Interviewer: The starting design is a 90-residue minibinder against the immunity protein Imm1 from Pseudonocardiaceae.

Target: MVALRAWYDPDNDDEPIIVGTTADVDTFLDRLQADRAAMQVPPLMQLSRRDAEGWAVLHIGVNTDRGVLAHTDATGSFVTTNGTATDQPLTYDYMGHVREVPGNAEVPLDDVRRAVHEFVITNGARPTSVEWQPDEV

Starting binder: MKERVNAFIFMLAYFKQEFNRFYNQNKEKLENDEDFKELKEILEKLEKIKEELEEEVDKGDVSEELKEFKDLLQEFHDKLQKLKIKIGRQ

Predicted structure:
């Protein structure tokens, strides 16, 4: 069984959260959603895999009933899109740092949850259950 | 320890994307900017420490090197945000 590593709290980076099952995903996302209510800026965390076969990173932002995903591996970077025209960027808290995302990147949280399940099940492949746009440099 | 190092290496990868996007959008304004030059120098230091961390994490205790890396990541990001504000006013 392959376990993924999640880092959420910059003040306690010694203890990653182990995410090995879809139940772990649900517990973790429920925690982020609950924590959001006490935060001025929605949290965004890192969920990653790095081993001899390669690496992949999924960044997961949770903003009440919506969220954002960014997927990066050796072939490129992508962020979710809800299909609307982009608007003013939105701000998330990435482990204590400002992280802007395109205004059209937020999708329903149920879609985020399903996509994170897919990422865990596939051991890091970019989820197919949401729509993506290039995260242009 | 190795997993912690990887988490911050991935944070650097994201900060580099942000930096490159900012540069690509503002090339003319940044060409001779001294704050931008300083930011590039910090990025070079970060890349060097990243390489050292990757080489040494399996050989011994890298806690001091990781602390330096984390401190520079914070400095890089703070300065990038300040520079974005400065350039946005022009």
């Amino acid at each position: 069984m392959v376990a993924l590593r999640a880092w959420y709290d910059p003040d306690n980076d010694d203890e990653p959260i182990i995410v090995g099952t879809t139940a772990d995903v649900d517990t973790f996302l429920d925690r982020l959603q609950a924590d959001r209510a006490a935060m001025q800026v929605p949290p965004l965390m890192q969920l990653s895999r790095r081993d001899a076969e390669g690496w992949a990173v999924l960044h997961i932002g949770v903003n009440t009933d919506r969220g954002v995903l960014a997927h990066t591996d050796a072939t490129g970077s992508f962020v979710t899109t809800n299909g609307t025209a982009t608007d003013q960027p939105l701000t998330y808290d990435y482990m204590g740092h400002v992280r802007e995302v395109p205004g059209n990147a937020e999708v329903p949280l149920d879609d985020v949850r399903r996509a994170v399940h897919e990422f865990v099940i596939t051991n890091g492949a970019r989820p197919t259950s949401v729509e993506w746009q290039p995260d242009e440099v | 320890m190795k997993e912690r190092v990887n988490a911050f290496i991935f944070m650097l990868a994201y900060f580099k994307q942000e930096f490159n996007r900012f540069y690509n959008q503002n090339k003319e304004k940044l060409e001779n900017d001294e704050d931008f030059k300083e930011l590039k120098e910090i990025l070079e230091k970060l890349e060097k420490i990243k390489e050292e961390l990757e080489e040494e994490v399996d050989k011994g205790d890298v806690s001091e090197e990781l602390k330096e890396f984390k401190d520079l990541l914070q400095e890089f990001h703070d300065k990038l945000q300040k520079l974005k504000i400065k350039i946005g006013r022009q």

How does it sit?

Designer: All the structures and binding effects here are computed predictions, not laboratory measurements. Helix 1 makes most of the interface: binder F10 lies against the target's strands, M11 and Y14 meet target Y94, and the charged E3, R4 and R21 form salt bridges. Helix 2 reaches target R50, while helix 3 meets target D13, H97 and V98.

Interviewer: Binder F8, in helix 1, touches target D13, and H77, in helix 3, touches target H97 and V98. Do F8Y and H77N make the binder stickier?

Designer: Yes, it is predicted to be stickier, and this becomes the baseline for the next trial. Y8 hydrogen-bonds to target D13 and reaches M95, while N77 keeps histidine's bond to the target's V98 backbone. The added hydroxyl may help, though neither substitution is isolated.

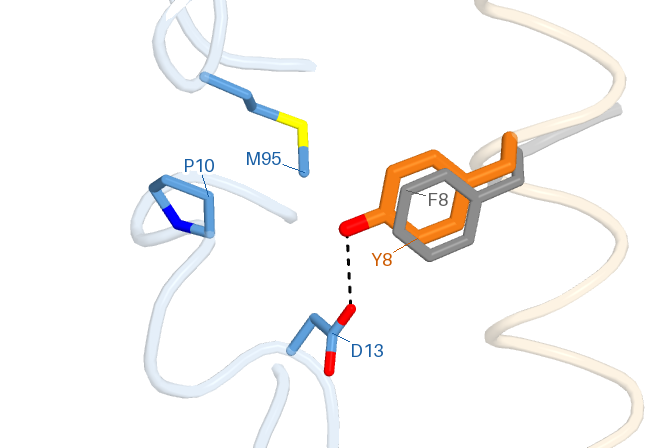
F8Y near target D13 and M95, with the old side chain gray, the new one orange and target residues blue. Each close-up shows one of several predicted models, with close polar atoms joined by dashes; a bond that most other predictions lack is treated as absent in the text.

Interviewer: Binder N6 and E54 engage target R50, F15 meets target H97, and N24 grazes target V137. Do N6Q, F15T, N24W and E54D hold the target more firmly?

Designer: No, far less firmly in the prediction. Q6 moves to target V57, T15 scarcely reaches H97, and W24 and D54 lack steady partners. Losing those polar links to target R50 probably contributes.

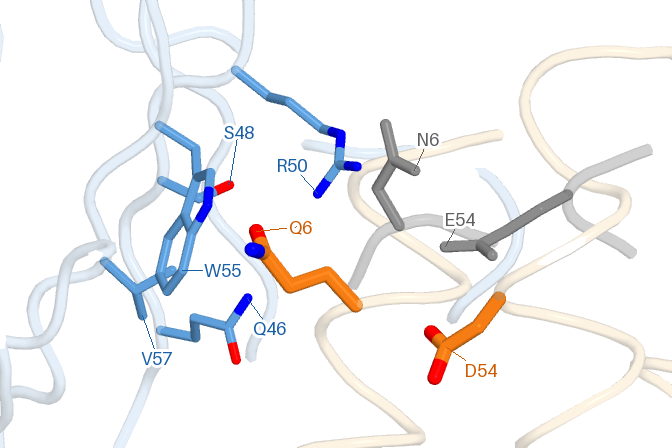
N6Q and E54D near target R50 and V57.

Interviewer: Binder K84, in helix 3, forms a salt bridge with target E100. With K84P, would binding suffer?

Designer: Yes, predicted binding suffers badly. The bridge disappears, as does binder N77's bond to target V98. Proline cannot donate a backbone hydrogen bond, so it may also distort the helix.

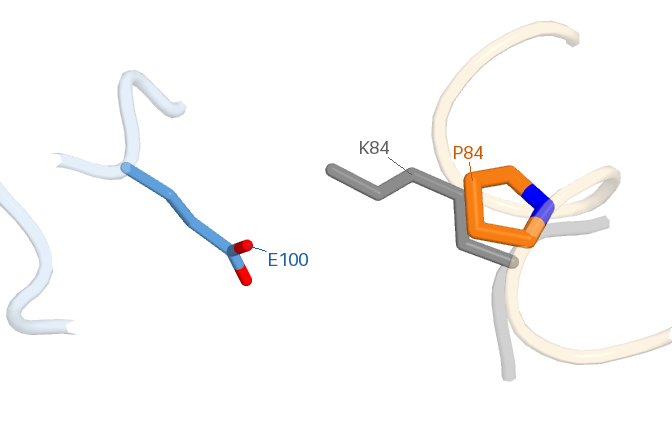
K84P beside target E100.

Interviewer: Binder R4 and R21 pair with target D13 and D135 respectively, Y14 meets target Y94 and R99, and Q81 touches target V98. Do R4Y, Y14E, R21Y and Q81H sacrifice binding strength?

Designer: Yes, a great deal of predicted strength. The binder cannot be placed reliably, so its new contacts are unknown. Removing positive charges that face aspartates is one plausible cause.

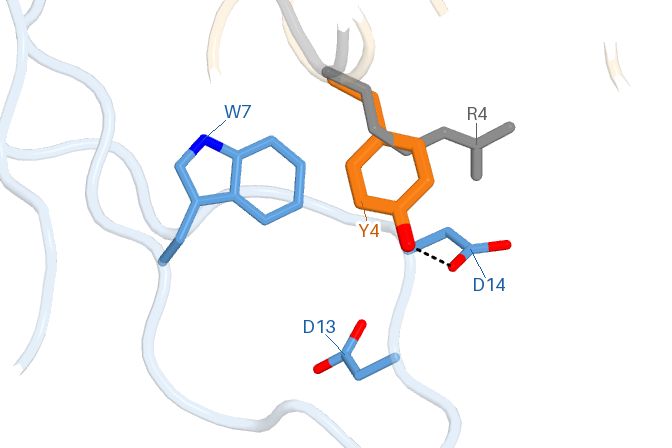
R4Y near target W7, D13 and D14.

Interviewer: Binder E3 pairs with target R5, N6 bonds to R50, and Q17 bonds to S77 and D135. Binder F10 nestles among target Q46, S48, R50, W55 and V57. Do E3L, N6S, F10L and Q17I make it stickier?

Designer: No, it is computed to be much less sticky. No trustworthy arrangement emerges, so contacts cannot tell us which substitution is responsible.

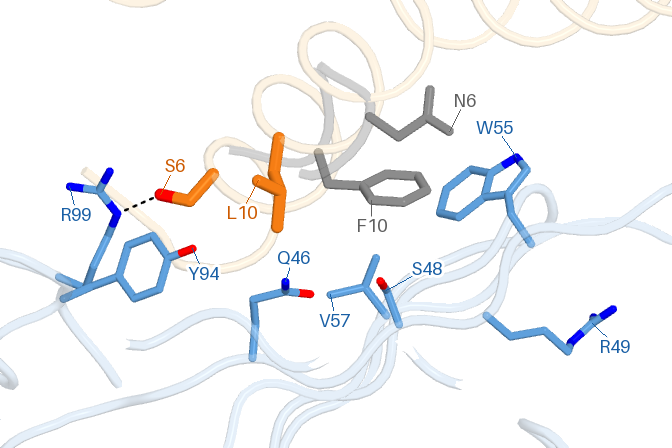
F10L and N6S near target Q46, W55 and V57.

Interviewer: Binder A7 touches target W7, F10 occupies its site on the strands, and Q81 and K84 meet target V98 and E100. Do A7V, F10L, Q81F and K84L give a firmer hold?

Designer: No, the modelled hold is weaker. The binder shifts: V7 adds target R5, P16 and M95, but L10 loses Q46 and S48. F81 only brushes target E100, and L84 trades its salt bridge for contact with V137. The losses seem to outweigh the new packing.

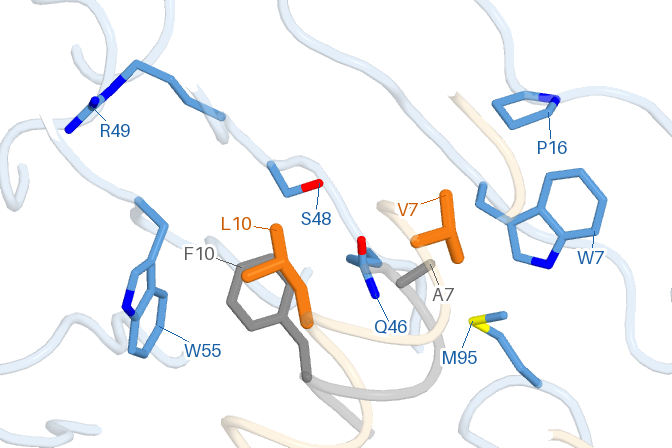
F10L and A7V near target W7, Q46 and W55.

Interviewer: Binder N6 and F10 contact target R50, I9 skims it, and K70 pairs with target D13. Would binding suffer with N6D, I9L, F10V and K70N?

Designer: Yes, it is expected to suffer. D6 forms a salt bridge with target R50, N70 bonds to H97, and L9 stays peripheral. However, V10 misses target R50 and W55, and target D13 loses its salt bridges, which may explain the decline.

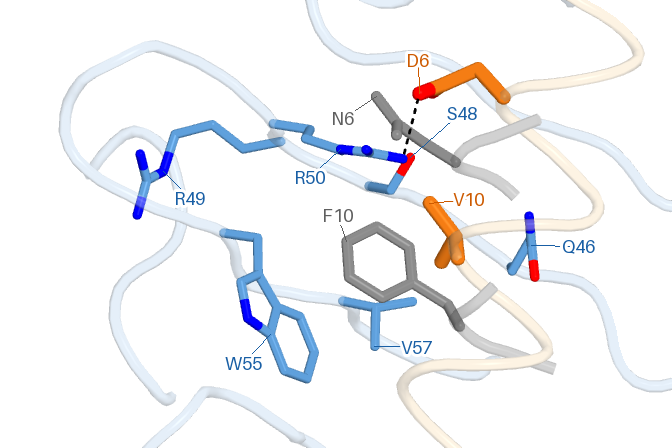
F10V and N6D near target R50, W55 and V57.

Interviewer: Binder Y14 rests against target Y94 and R99, while R21 engages target D135 and the E136 backbone. Do Y14D and R21K sacrifice strength?

Designer: Yes, predicted strength falls. D14 hydrogen-bonds to target H59 and Y94, and K21 keeps the D135 bridge without the backbone bond. Binder E18 now lies near target E100, so repulsion could add to the cost of losing the ring.

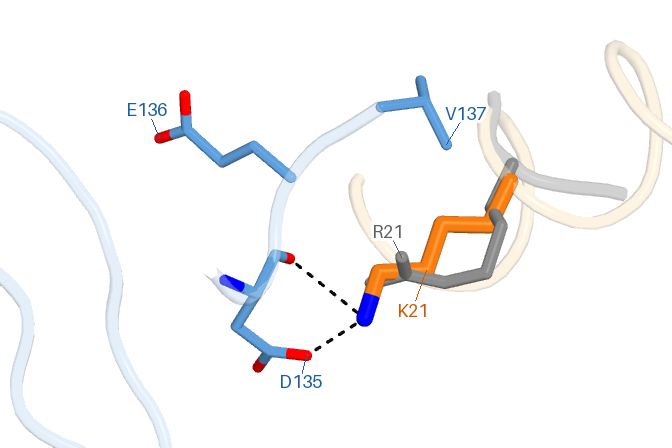
R21K near target D135, E136 and V137.

Interviewer: Binder F10 spans target Q46, S48, R50, W55 and V57. Does F10A alone make it stickier?

Designer: No, far less sticky, by prediction. Alanine only grazes target Q46, V57 and Y94, and binder Q17 loses its bond to target D135. A methyl group apparently leaves too much of this site unfilled.

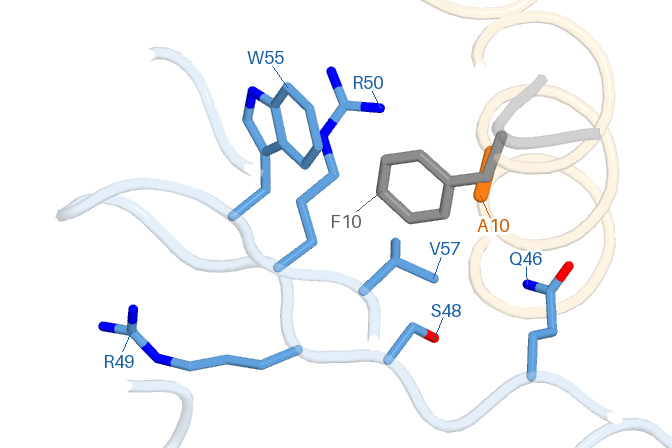
F10A among target Q46, R50, W55 and V57.

Interviewer: Binder Q17 bonds to target S77 and D135, R21 pairs with D135, N24 skims V137, and Q74 touches H97. I'm curious whether Q17I, R21K, N24K and Q74T hold the target more firmly.

Designer: Yes, more firmly in the prediction, and all four enter the baseline. I17, K21 and K24 lie along the target's end at E136 and V137, with the D135 bridge intact, while T74 keeps target H97. A closer fit to that acidic tail may explain the shared gain.

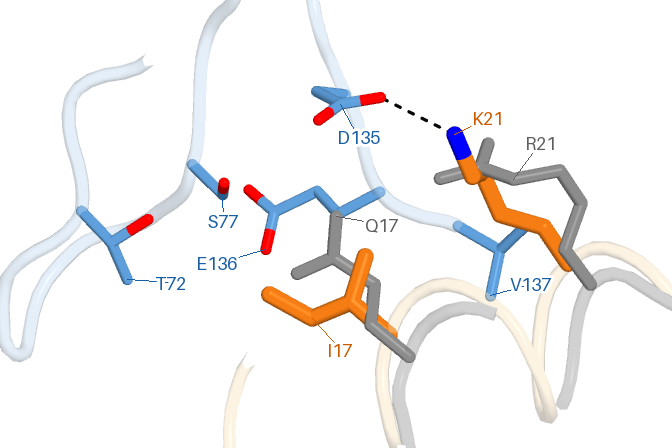
R21K and Q17I near target S77, D135, E136 and V137.

Interviewer: Binder F10 covers the site around target V57, and E18 sits near the similarly charged target D135. With F10M and E18M, would binding suffer?

Designer: No, predicted binding holds about steady, and the baseline stays. M10 keeps the ring's partners except target Q46, and M18 touches target D135 and V137. Long, flexible methionine may stand in for phenylalanine, or relief of repulsion may mask a cost.

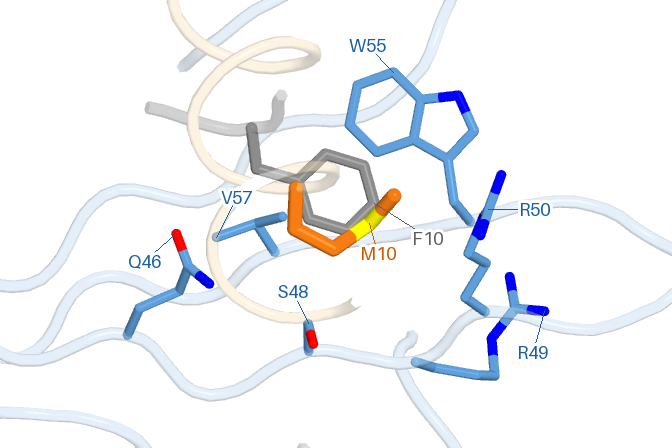
F10M among target S48, R50, W55 and V57.

Interviewer: Next to F10 and its site, binder M11 meets target Y94, M95 and H97. Do F10I and M11V sacrifice strength?

Designer: Yes, computed strength drops sharply. I10 retains only target Q46 and V57, V11 only Y94, and binder N6 lets go of target R50. These shorter, branched side chains probably lack the reach.

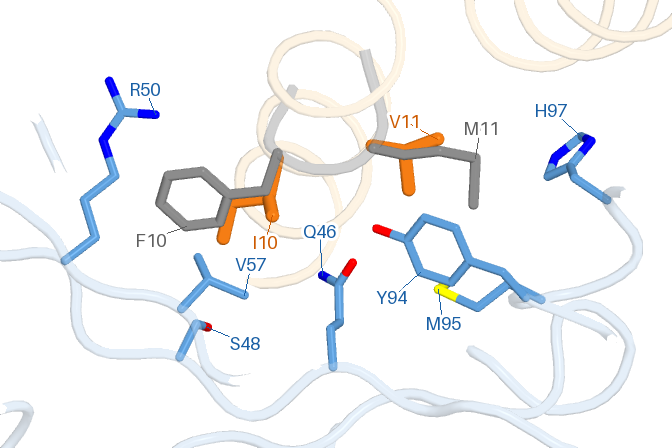
F10I and M11V near target Q46, V57, Y94 and H97.

Interviewer: Binder Y14 now touches target Y94 and hydrogen-bonds to R99 and the E100 backbone. Does Y14D alone make the binder stickier?

Designer: No, it is predicted to be about equally sticky, so Y14 stays. Aspartate touches target H59 and Y94 and forms a salt bridge with R99, which may offset losing the ring in this baseline.

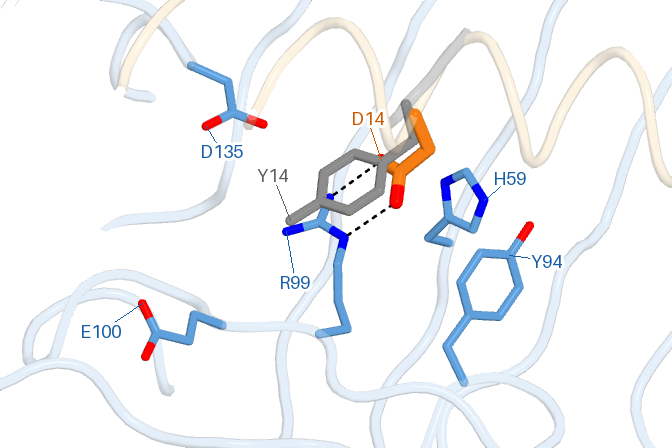
Y14D near target H59, Y94, R99 and E100.

Interviewer: Binder F10 still stretches from target Q46 to W55. Does F10L by itself leave the target more firmly bound?

Designer: No, the modelled hold is far weaker. Leucine keeps target R50 and W55 but loses Q46, S48 and V57. Being hydrophobic seems insufficient here without the shape to span the site.

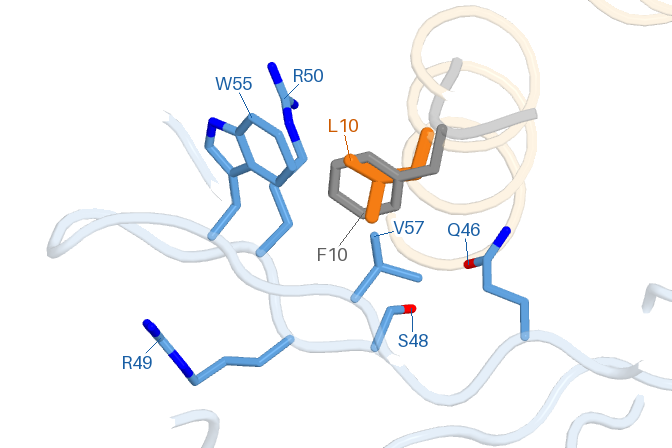
F10L among target Q46, S48, R50, W55 and V57.

Interviewer: Binder A7 touches target W7, and its backbone bonds to target Q46. Would binding suffer with A7L?

Designer: No, predicted binding actually improves, and L7 joins the baseline. Leucine keeps those contacts and adds target M95, probably filling hydrophobic space that alanine leaves open. Binder Y14 also gains target H59 and A70, although R4 loses its bridge to target D14.

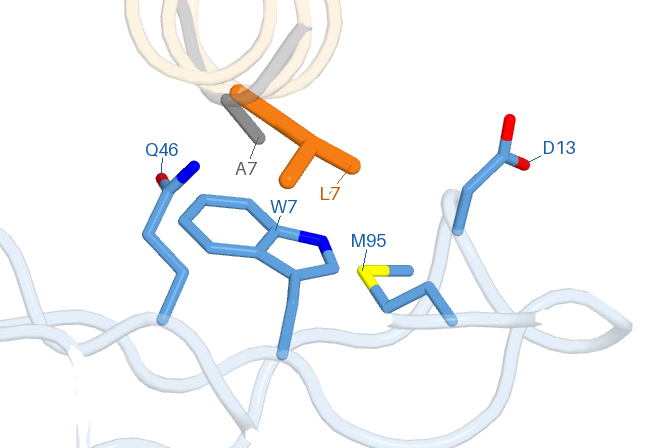
A7L near target W7, Q46 and M95.

Interviewer: Binder Y8 bonds to target D13, and Y14 meets target H59, A70, Y94 and R99. Binder E18 and K21 pair with target R99 and D135. Do Y8L, Y14F, E18L and K21E sacrifice strength?

Designer: Yes, the predicted loss is large. F14 keeps most of tyrosine's neighbours, but L8 and E21 have no lasting contact, and L18 merely brushes target D135. Removing polar links and putting a negative charge near the acidic tail probably both hurt.

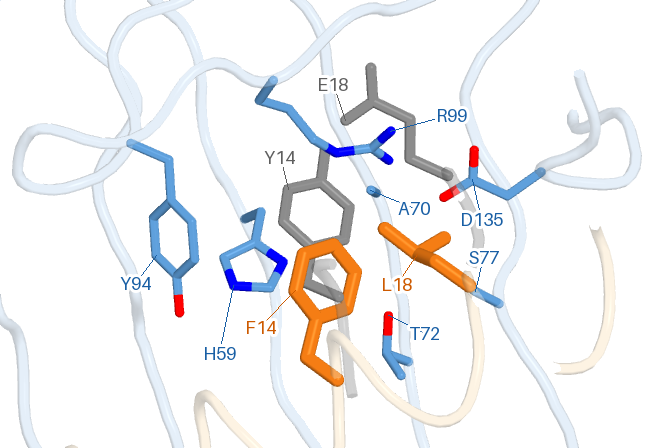
Y14F and E18L near target H59, Y94, R99 and D135.

Interviewer: With binder Y14 against target H59, A70, Y94 and R99, and K21 paired with target D135, do Y14K and K21I make it stickier?

Designer: No, it is modelled as much less sticky. K14 takes over the bridge to target D135 but leaves A70 and R99, while I21 touches E136. Binder L7 and F10 both lose target Q46, suggesting that the disturbance spreads along the helix.

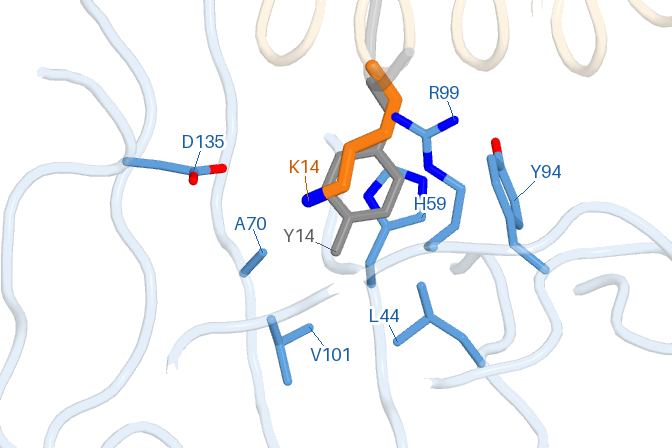
Y14K near target H59, Y94 and D135.

Interviewer: From those same contacts of binder Y14, does Y14D hold the target more firmly now that L7 is present?

Designer: No, less firmly in the prediction. D14 again pairs with target R99, but misses A70, and binder E18 loses packing against R99. The substitution is neutral before A7L, so perhaps the better-seated tyrosine now has more to lose.

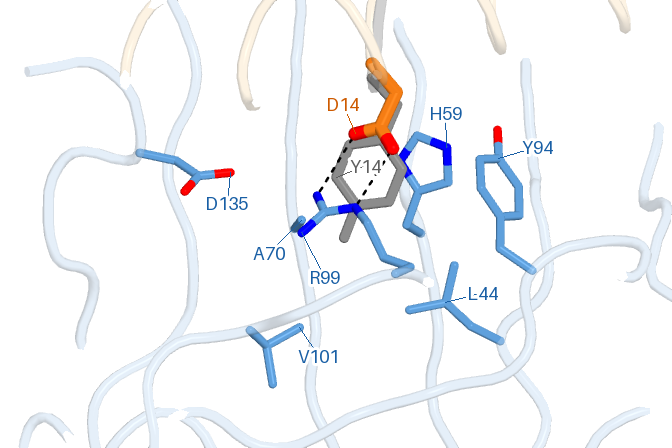
Y14D near target H59, A70, Y94 and R99.

Interviewer: Which design comes out best overall?

Designer: The one carrying A7L, F8Y, Q17I, R21K, N24K, Q74T and H77N. It is predicted to bind far better than the start, with a confidently modelled interface.

Final binder: MKERVNLYIFMLAYFKIEFNKFYKQNKEKLENDEDFKELKEILEKLEKIKEELEEEVDKGDVSEELKEFKDLLTEFNDKLQKLKIKIGRQ

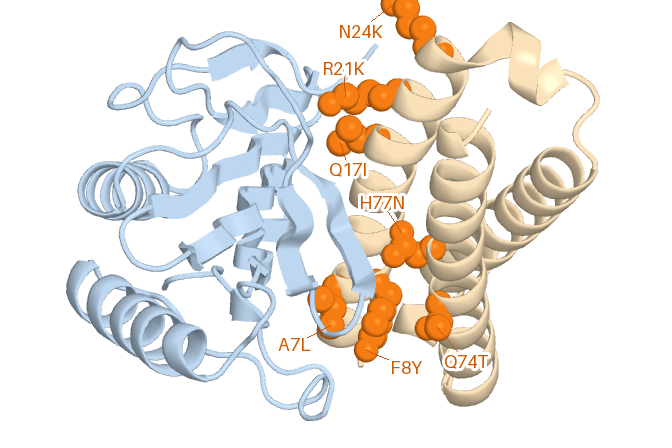
The final complex, with the target pale blue, the binder pale orange and side chains that differ from the start as orange spheres.

Interviewer: What does this target want from a binder?

Designer: The predictions favor a bulky hydrophobic face on helix 1, centred on phenylalanine at binder position 10, with leucine at 7 against target W7 and M95 and tyrosine at 14 against H59, Y94 and R99. Single substitutions support those choices. Grouped substitutions suggest, less certainly, a long methionine at 11, a hydrogen-bonding tyrosine at 8, and isoleucine at 17 with lysines at 21 and 24 along the target's acidic tail.

Around that face, they favor complementary polar partners: binder R4 and K70 for target D13, binder N6 and E54 for target R50, and binder K84 for target E100. They disfavor small or branched side chains at 10, where only methionine, accompanied by E18M, holds level. They also argue against proline at 84, aspartate at 14 once L7 is present, and combinations that remove the positive charge at 21.